A minibinder against bacterial glutamine synthetase

Let us begin with the surface that the binder covered. It was a helical face of bacterial glutamine synthetase, the enzyme that makes glutamine from glutamate and ammonia, and it mixed aliphatic and aromatic side chains with charged ones.

The target sequence was: MIVEIGERIATIKNAVDDMVDTRRQVNKIEHEYEKAVAYHDKVLPYFDIIRYNTDKLEMIIDDEMWTLPKYRELLFIR

The starting design, a helical minibinder of 68 residues, was: MSEEEKLRYKAAAARLVIMLAEAQAPGKTEEIQEFKDVLEEGVENRDKDALASLINEVNDFLDEVEAQ

A model of the two together, with the target as the first chain:
Amino acid sequence: MIVEIGERIATIKNAVDDMVDTRRQVNKIEHEYEKAVAYHDKVLPYFDIIRYNTDKLEMIIDDEMWTLPKYRELLFIR
Amino acid sequence: MSEEEKLRYKAAAARLVIMLAEAQAPGKTEEIQEFKDVLEEGVENRDKDALASLINEVNDFLDEVEAQ
Repeated sequence: MIVEIGERIATIKNAVDDMVDTRRQVNKIEHEYEKAVAYHDKVLPYFDIIRYNTDKLEMIIDDEMWTLPKYRELLFIR
Repeated sequence: MSEEEKLRYKAAAARLVIMLAEAQAPGKTEEIQEFKDVLEEGVENRDKDALASLINEVNDFLDEVEAQ
């Protein structure tokens, strides 16, 4: 349980970092259509990873504060 | 790709970067609501240029937030 909590937090942090980097790279694409497709294909999957791991943490951690408050909003984007 | 599909991808991309802005700058509720309003109007009017400009505006906003 404690090991799983640590692993899920690390996965979320890494996915967030990778998502931010990927957004920046996708934003450099000149063609607007290619850029829009790249957001869908490359950036959007990180939302799934973050949501899945956050949902698993919520099942384990009752009433505890999140260590990544800025990204708690991703849990409620549906 | 058809013009309809290009419009759909631009709207989806705009929605996604606005979702990122909400996640990264939750206290900027007025700016985020303005982005959402522009998105809704752009989709309703099928205005591809407005959607592309919106994507760029939200990305500029995110670049500023990430630099802080």

Every structure and outcome here came from a model's prediction, and none from a laboratory measurement. Each step mutated the best design so far, the current lead, and was judged against it.

Our first step was K10→M + D63→S, in the binder's first and third helices. The model could not place the starting design reliably, so what the old residues touched was unknown. By its reckoning, this variant was a weaker binder than the current lead. Its position was uncertain too, leaving no structural explanation, and both mutations were dropped.

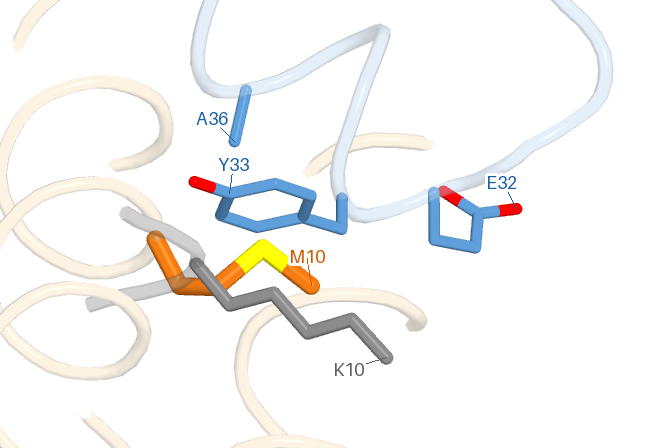
K10→M near target E32, Y33 and A36, with the old side chain in gray, the new one in orange and target residues in blue. Each close-up shows one of several predicted models, with close polar atoms joined by dashes; some don't hold up in repeat predictions, and the text doesn't count them.

Next came K6→R in the first helix, again with no known contacts for the lysine. The computed verdict was a binder likely looser than the current lead. Arginine kept the positive charge on a broader group, but without a dependable structure I cannot say why that mattered. The lysine stayed.

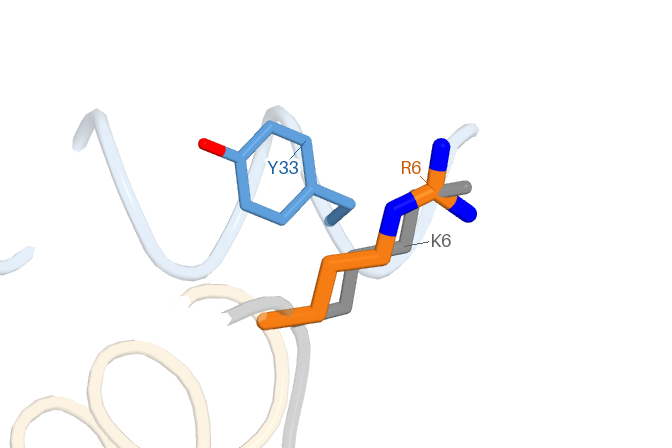
K6→R beside target Y33.

Then came L16→I + A23→L, two first-helix positions whose partners were likewise unknown. The predicted consequence was that binding improved. The binder now settled into a definite position, with I16 against target Y39, V43 and L44, and L23 against target V16. A better hydrophobic fit was the likely reason, though neither mutation could be credited alone. This variant became the current lead.

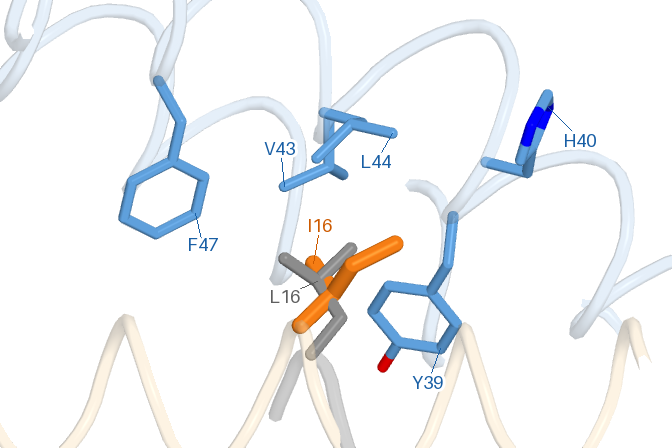
L16→I among target Y39, H40, V43, L44 and F47.

Q24→M replaced a first-helix glutamine that rested against target V20. As a result of this mutation, predicted affinity decreased. The model no longer placed the binder with confidence. Perhaps a polar amide suited this spot better than a hydrophobic chain, and the glutamine was kept.

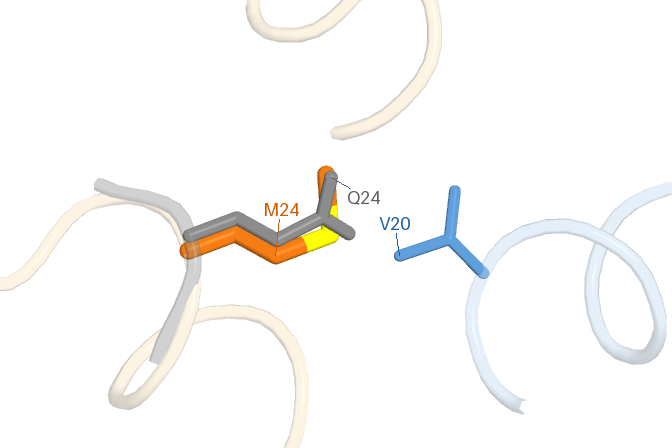
Q24→M beside target V20.

L20→A shortened a first-helix side chain that lay against target M19 and R23. This variant registered as a large predicted improvement on the current lead, and replaced it. The alanine still touched target M19. Binder Q24 gained a hydrogen bond to target R23, binder L23 moved from target V16 to F47, and binder I55 met target Y39. Meanwhile binder D63 lost its salt bridge to target R23, and binder E66 left target V20. I would infer that leucine had been too bulky to let the surrounding residues seat well.

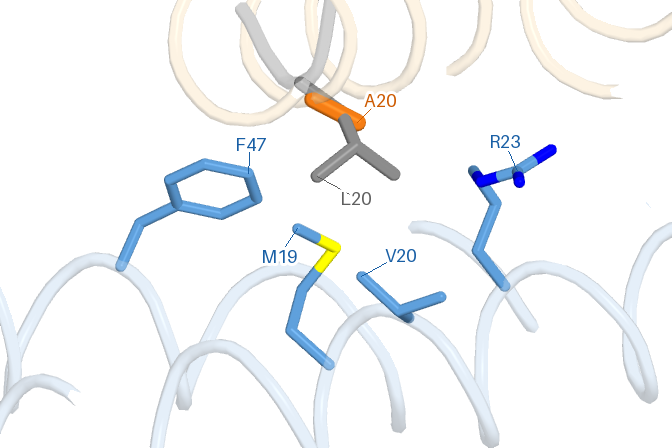
L20→A with target M19, V20, R23 and F47.

In the third helix, N56→Y changed an asparagine that only grazed target N27 and K35. In comparison to the current lead, the binder carrying it showed a loss of predicted affinity. The tyrosine made a hydrogen bond to target K35, so the contacts did not explain the loss. It was set aside.

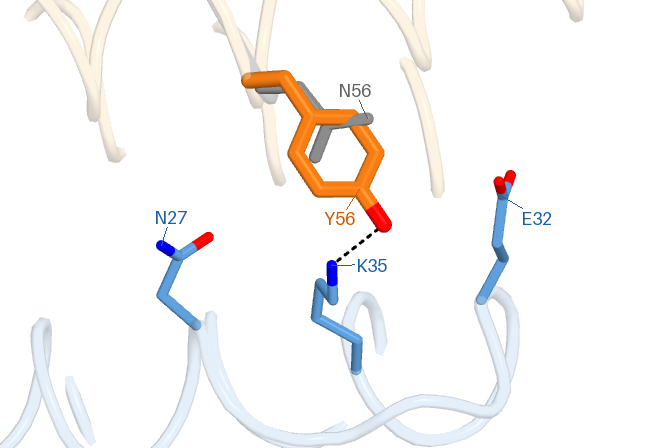
N56→Y near target N27, E32 and K35.

I16→T + A20→L altered two first-helix residues, the isoleucine on target Y39, V43 and L44 and the alanine on target M19. By the model's reckoning, this was a far weaker binder, and the current lead stood. Threonine kept target V43 and L44 but lost Y39. Leucine again reached target R23, which exchanged its hydrogen bond with binder Q24 for a salt bridge with binder D63. Renewed crowding and a hydroxyl in a hydrophobic patch could both have contributed.

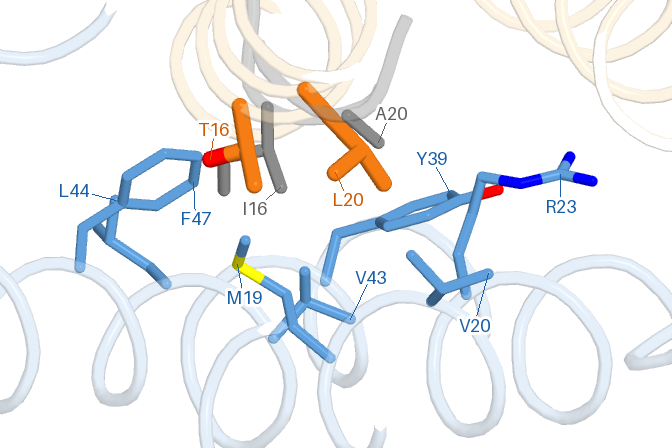
I16→T + A20→L with target M19, V20, R23, Y39, V43, L44 and F47.

V17→I added one carbon to a first-helix residue that sat against target Y39. The computed verdict was a binder likely far looser than the current lead. Isoleucine touched target R23 instead, and that arginine again traded binder Q24 for D63. There seemed to be little spare room here, and valine remained.

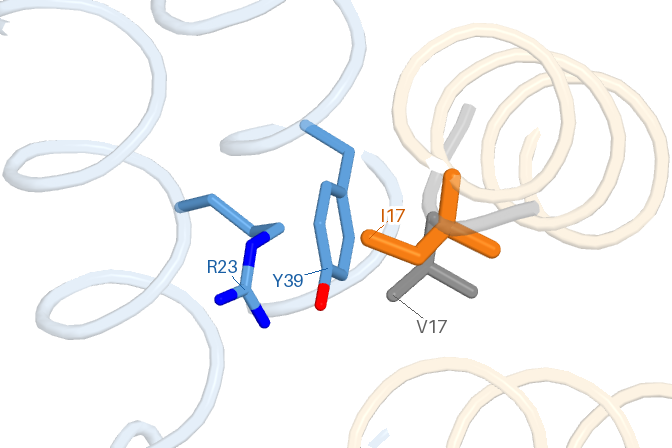
V17→I with target R23 and Y39.

N59→Y replaced a third-helix asparagine that hydrogen-bonded to target R23, N27 and Y39 and also leaned on N27. Here the predicted consequence was that binding worsened greatly. The variant had no reliable placement and was discarded. A small amide can both donate and accept hydrogen bonds, and a bulky ring probably could not serve the same partners.

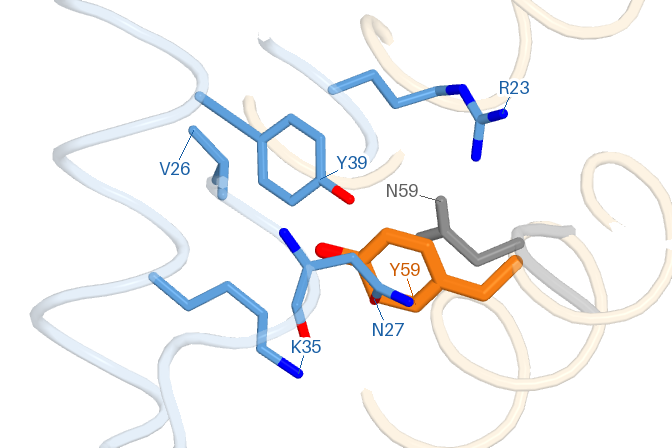
N59→Y, laid onto the earlier design's pose, with target R23, V26, N27, K35 and Y39.

K10→G + A20→G put two glycines into the first helix, where the lysine had brushed target E32 and A36 and the alanine had touched target M19. As a result, predicted affinity fell sharply, and neither was kept. G10 only skimmed target A36, and G20 target F47. Binder Y9 lost target A36, while binder Q24 lost target V20 and R23. Glycine offers no side chain and tends to destabilize helices, either of which might have hurt.

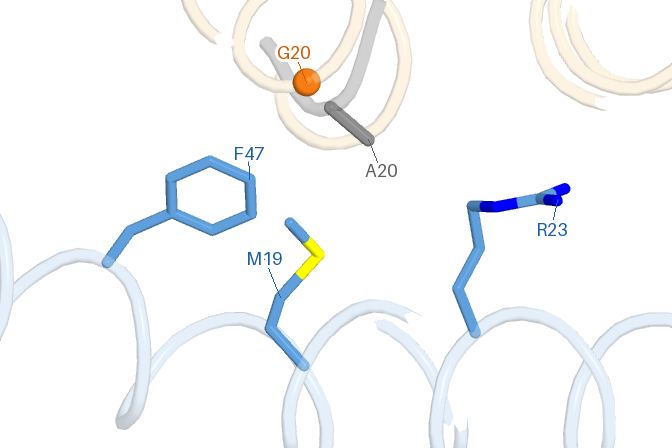
A20→G with target M19, R23 and F47.

I18→M + M19→L changed neighbors in the binder's first helix. The isoleucine had no consistent target partner, while the methionine lay against target F47. The pair registered as a large predicted regression from the current lead and was dropped. The binder's position became uncertain. Flexible methionine may have fitted the aromatic ring better than leucine, but the two mutations were not separated.

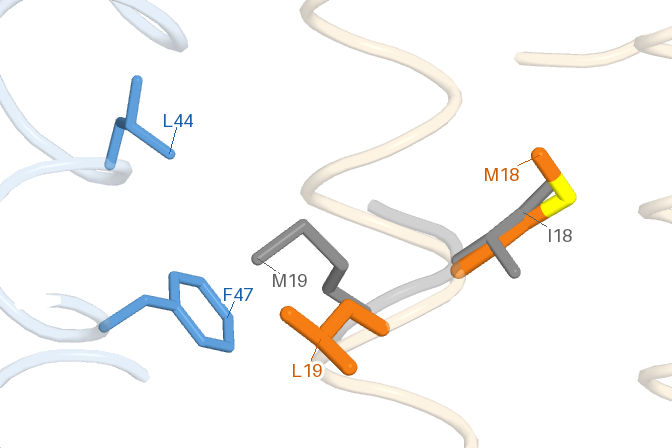
I18→M + M19→L, laid onto the earlier design's pose, with target L44 and F47.

E66→W replaced a third-helix glutamate that formed salt bridges with target R23 and R24. Compared with the current lead, this binder showed a loss of modelled affinity. Tryptophan hardly reached target R24, although binder D63 picked up a salt bridge to target R23. The two arginines apparently favored an acidic partner, and glutamate stayed.

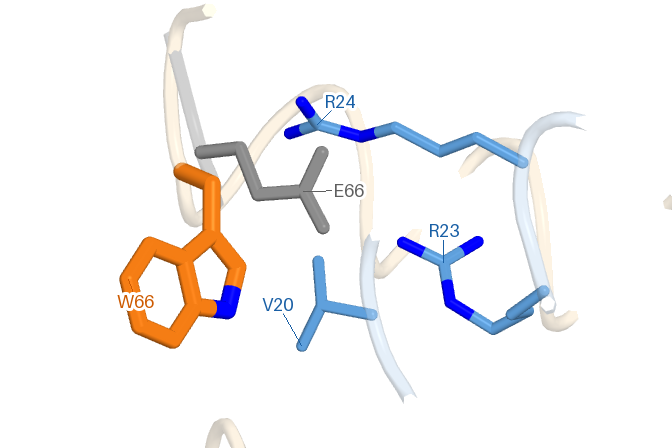
E66→W near target V20, R23 and R24.

K6→E + N56→D + L62→I spanned the first and third helices. The lysine had rested on target Y33, the asparagine had grazed target N27 and K35, and the leucine had lain along target R23. By the model's reckoning, this variant was a stronger binder, and it became the current lead. E6 and I62 kept their predecessors' partners, while D56 formed a salt bridge with target K35. Binder E5 gained a hydrogen bond to target Y33, and binder K10 and A52 closed on target E32. The new charge pair plausibly helped, but this step could not apportion the credit.

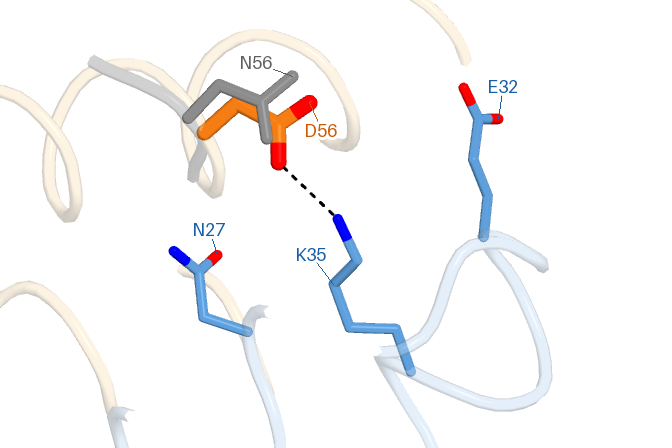
N56→D with target N27, E32 and K35.

I62→L restored the leucine alone, where isoleucine had been touching target R23. The computed verdict was a binder likely looser than the current lead. Leucine still touched that arginine, but binder D63 lost its salt bridge to it, and binder A52 left target E32. So isoleucine mattered in its own right and was retained, perhaps because its branching set the third helix more favorably.

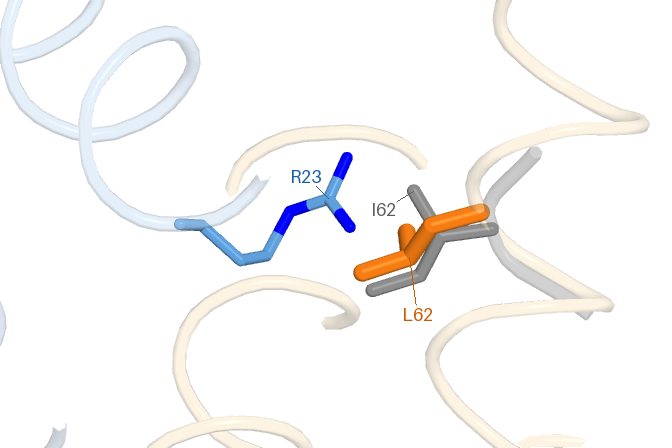
I62→L beside target R23.

M1→P changed the binder's first residue, in a loop against target Y33. The predicted consequence was that binding improved, and the proline joined the current lead. It touched the same tyrosine, so the contacts offered no clear reason, though a rigid proline ring often sits well on an aromatic one.

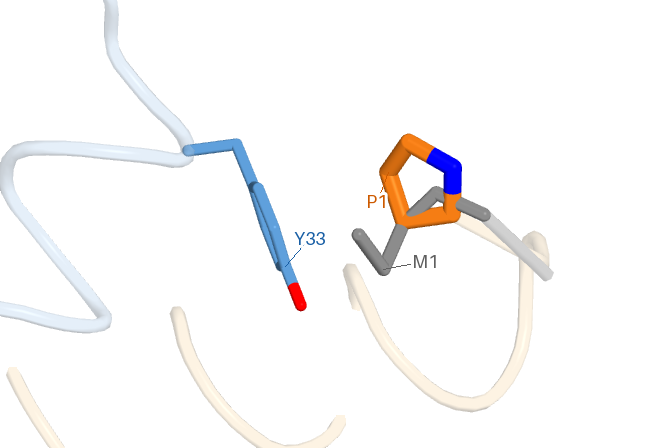
M1→P beside target Y33.

I62→Q put a polar side chain in place of the third-helix isoleucine on target R23. As a result, expected affinity decreased. Glutamine kept that contact, but binder I16 lost one that it had by then made with target F47. As with leucine, merely touching the arginine seemed insufficient without isoleucine's shape, and the current lead stood.

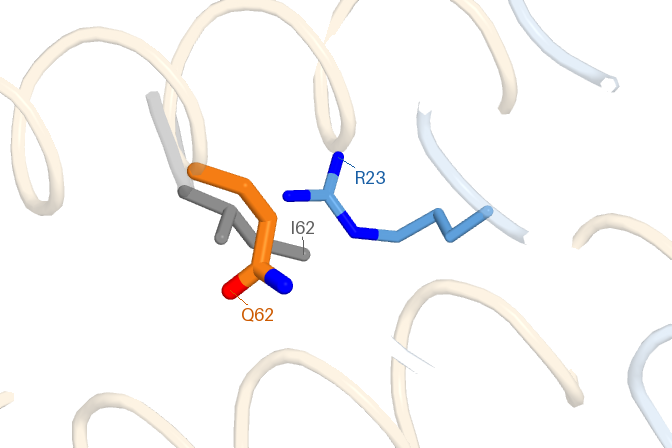
I62→Q beside target R23.

In A20→G + Q24→M + D63→T, the first-helix alanine had touched target M19, the glutamine had engaged target V20 and R23, and the third-helix aspartate had formed a salt bridge with that same arginine. The variant registered as a large predicted regression and was discarded. Glycine only brushed target F47, methionine kept just target V20, and threonine scarcely reached target R23. Binder L23 slid from target F47 to V16. Taking polar partners from the arginine probably hurt, although the glycine may have too.

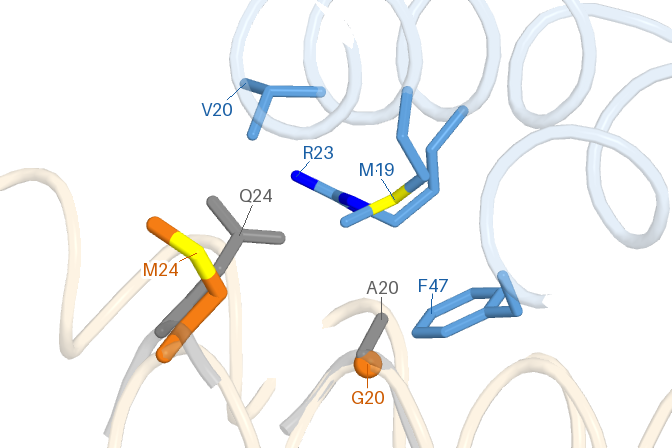
A20→G + Q24→M with target M19, V20, R23 and F47.

Y9→L + Q24→L changed both ends of the first helix. The tyrosine had spanned target Y33, V37 and H40, while the glutamine had touched target V20 and hydrogen-bonded to target R23. In comparison to the current lead, this binder showed a large loss of predicted affinity and was not kept. L9 retained only target Y33, and L24 met target M19 and V20 without the hydrogen bond. Binder I16 and L23 both lost target F47, and binder E5 no longer packed against target Y33. Together, the mutations appeared to loosen the helix along its length.

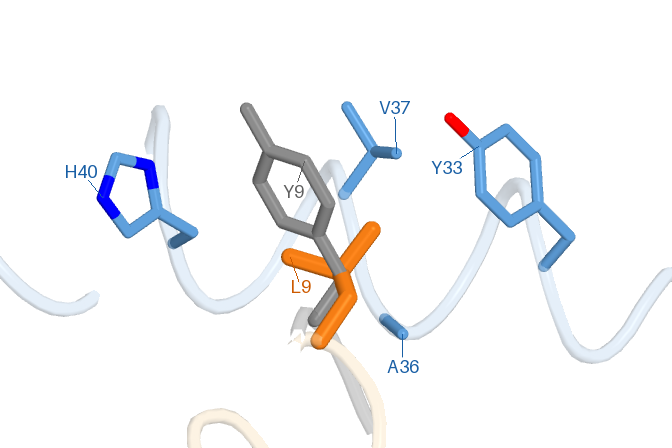
Y9→L with target Y33, A36, V37 and H40.

The best design overall therefore carried M1→P + K6→E + L16→I + L20→A + A23→L + N56→D + L62→I. Its interface was modelled with confidence, and it was predicted to bind far better than the start.

Its sequence was: PSEEEELRYKAAAARIVIMAAELQAPGKTEEIQEFKDVLEEGVENRDKDALASLIDEVNDFIDEVEAQ

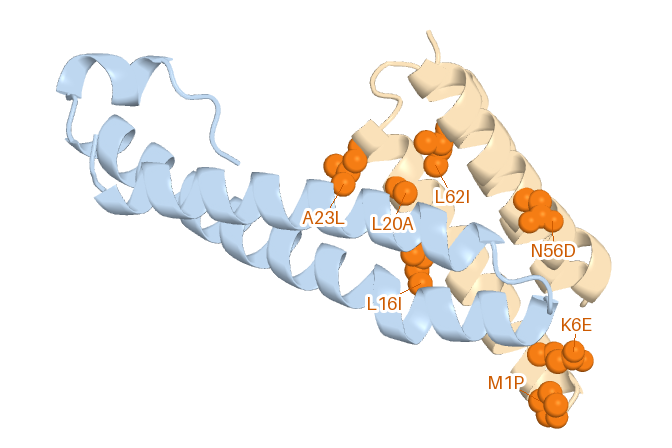
The whole final complex, with the target in pale blue, the binder in pale orange and side chains that differ from the start as orange spheres.

So what did this target want? Along the binder's first helix, the predictions favored fitted hydrophobic side chains: I16 across target Y39, H40, V43, L44 and F47, binder M19 and L23 on target F47, and a broad aromatic Y9 over target Y33, V37 and H40. Just ahead of that helix, they preferred proline against target Y33. Size mattered, with valine favored at binder position 17 and alanine at 20.

Elsewhere they favored matched polar partners. Target R23 took hydrogen bonds with binder Q24 and N59, salt bridges with binder D63 and E66, and packing from binder I62. Binder N59 also reached target N27 and Y39, while the acids at binder positions 56 and 66 paired with target K35 and R24.

The predictions argued against extra bulk at binder positions 17 and 20, aromatic rings at 56, 59 and 66, hydrophobic replacements at 24, and leucine or glutamine at 62. Glycine in the first helix also fared badly, though it was tried only in combinations. And one new contact was never a guarantee, since the salt bridge from binder D63 appeared in several losing variants as well as in the best design.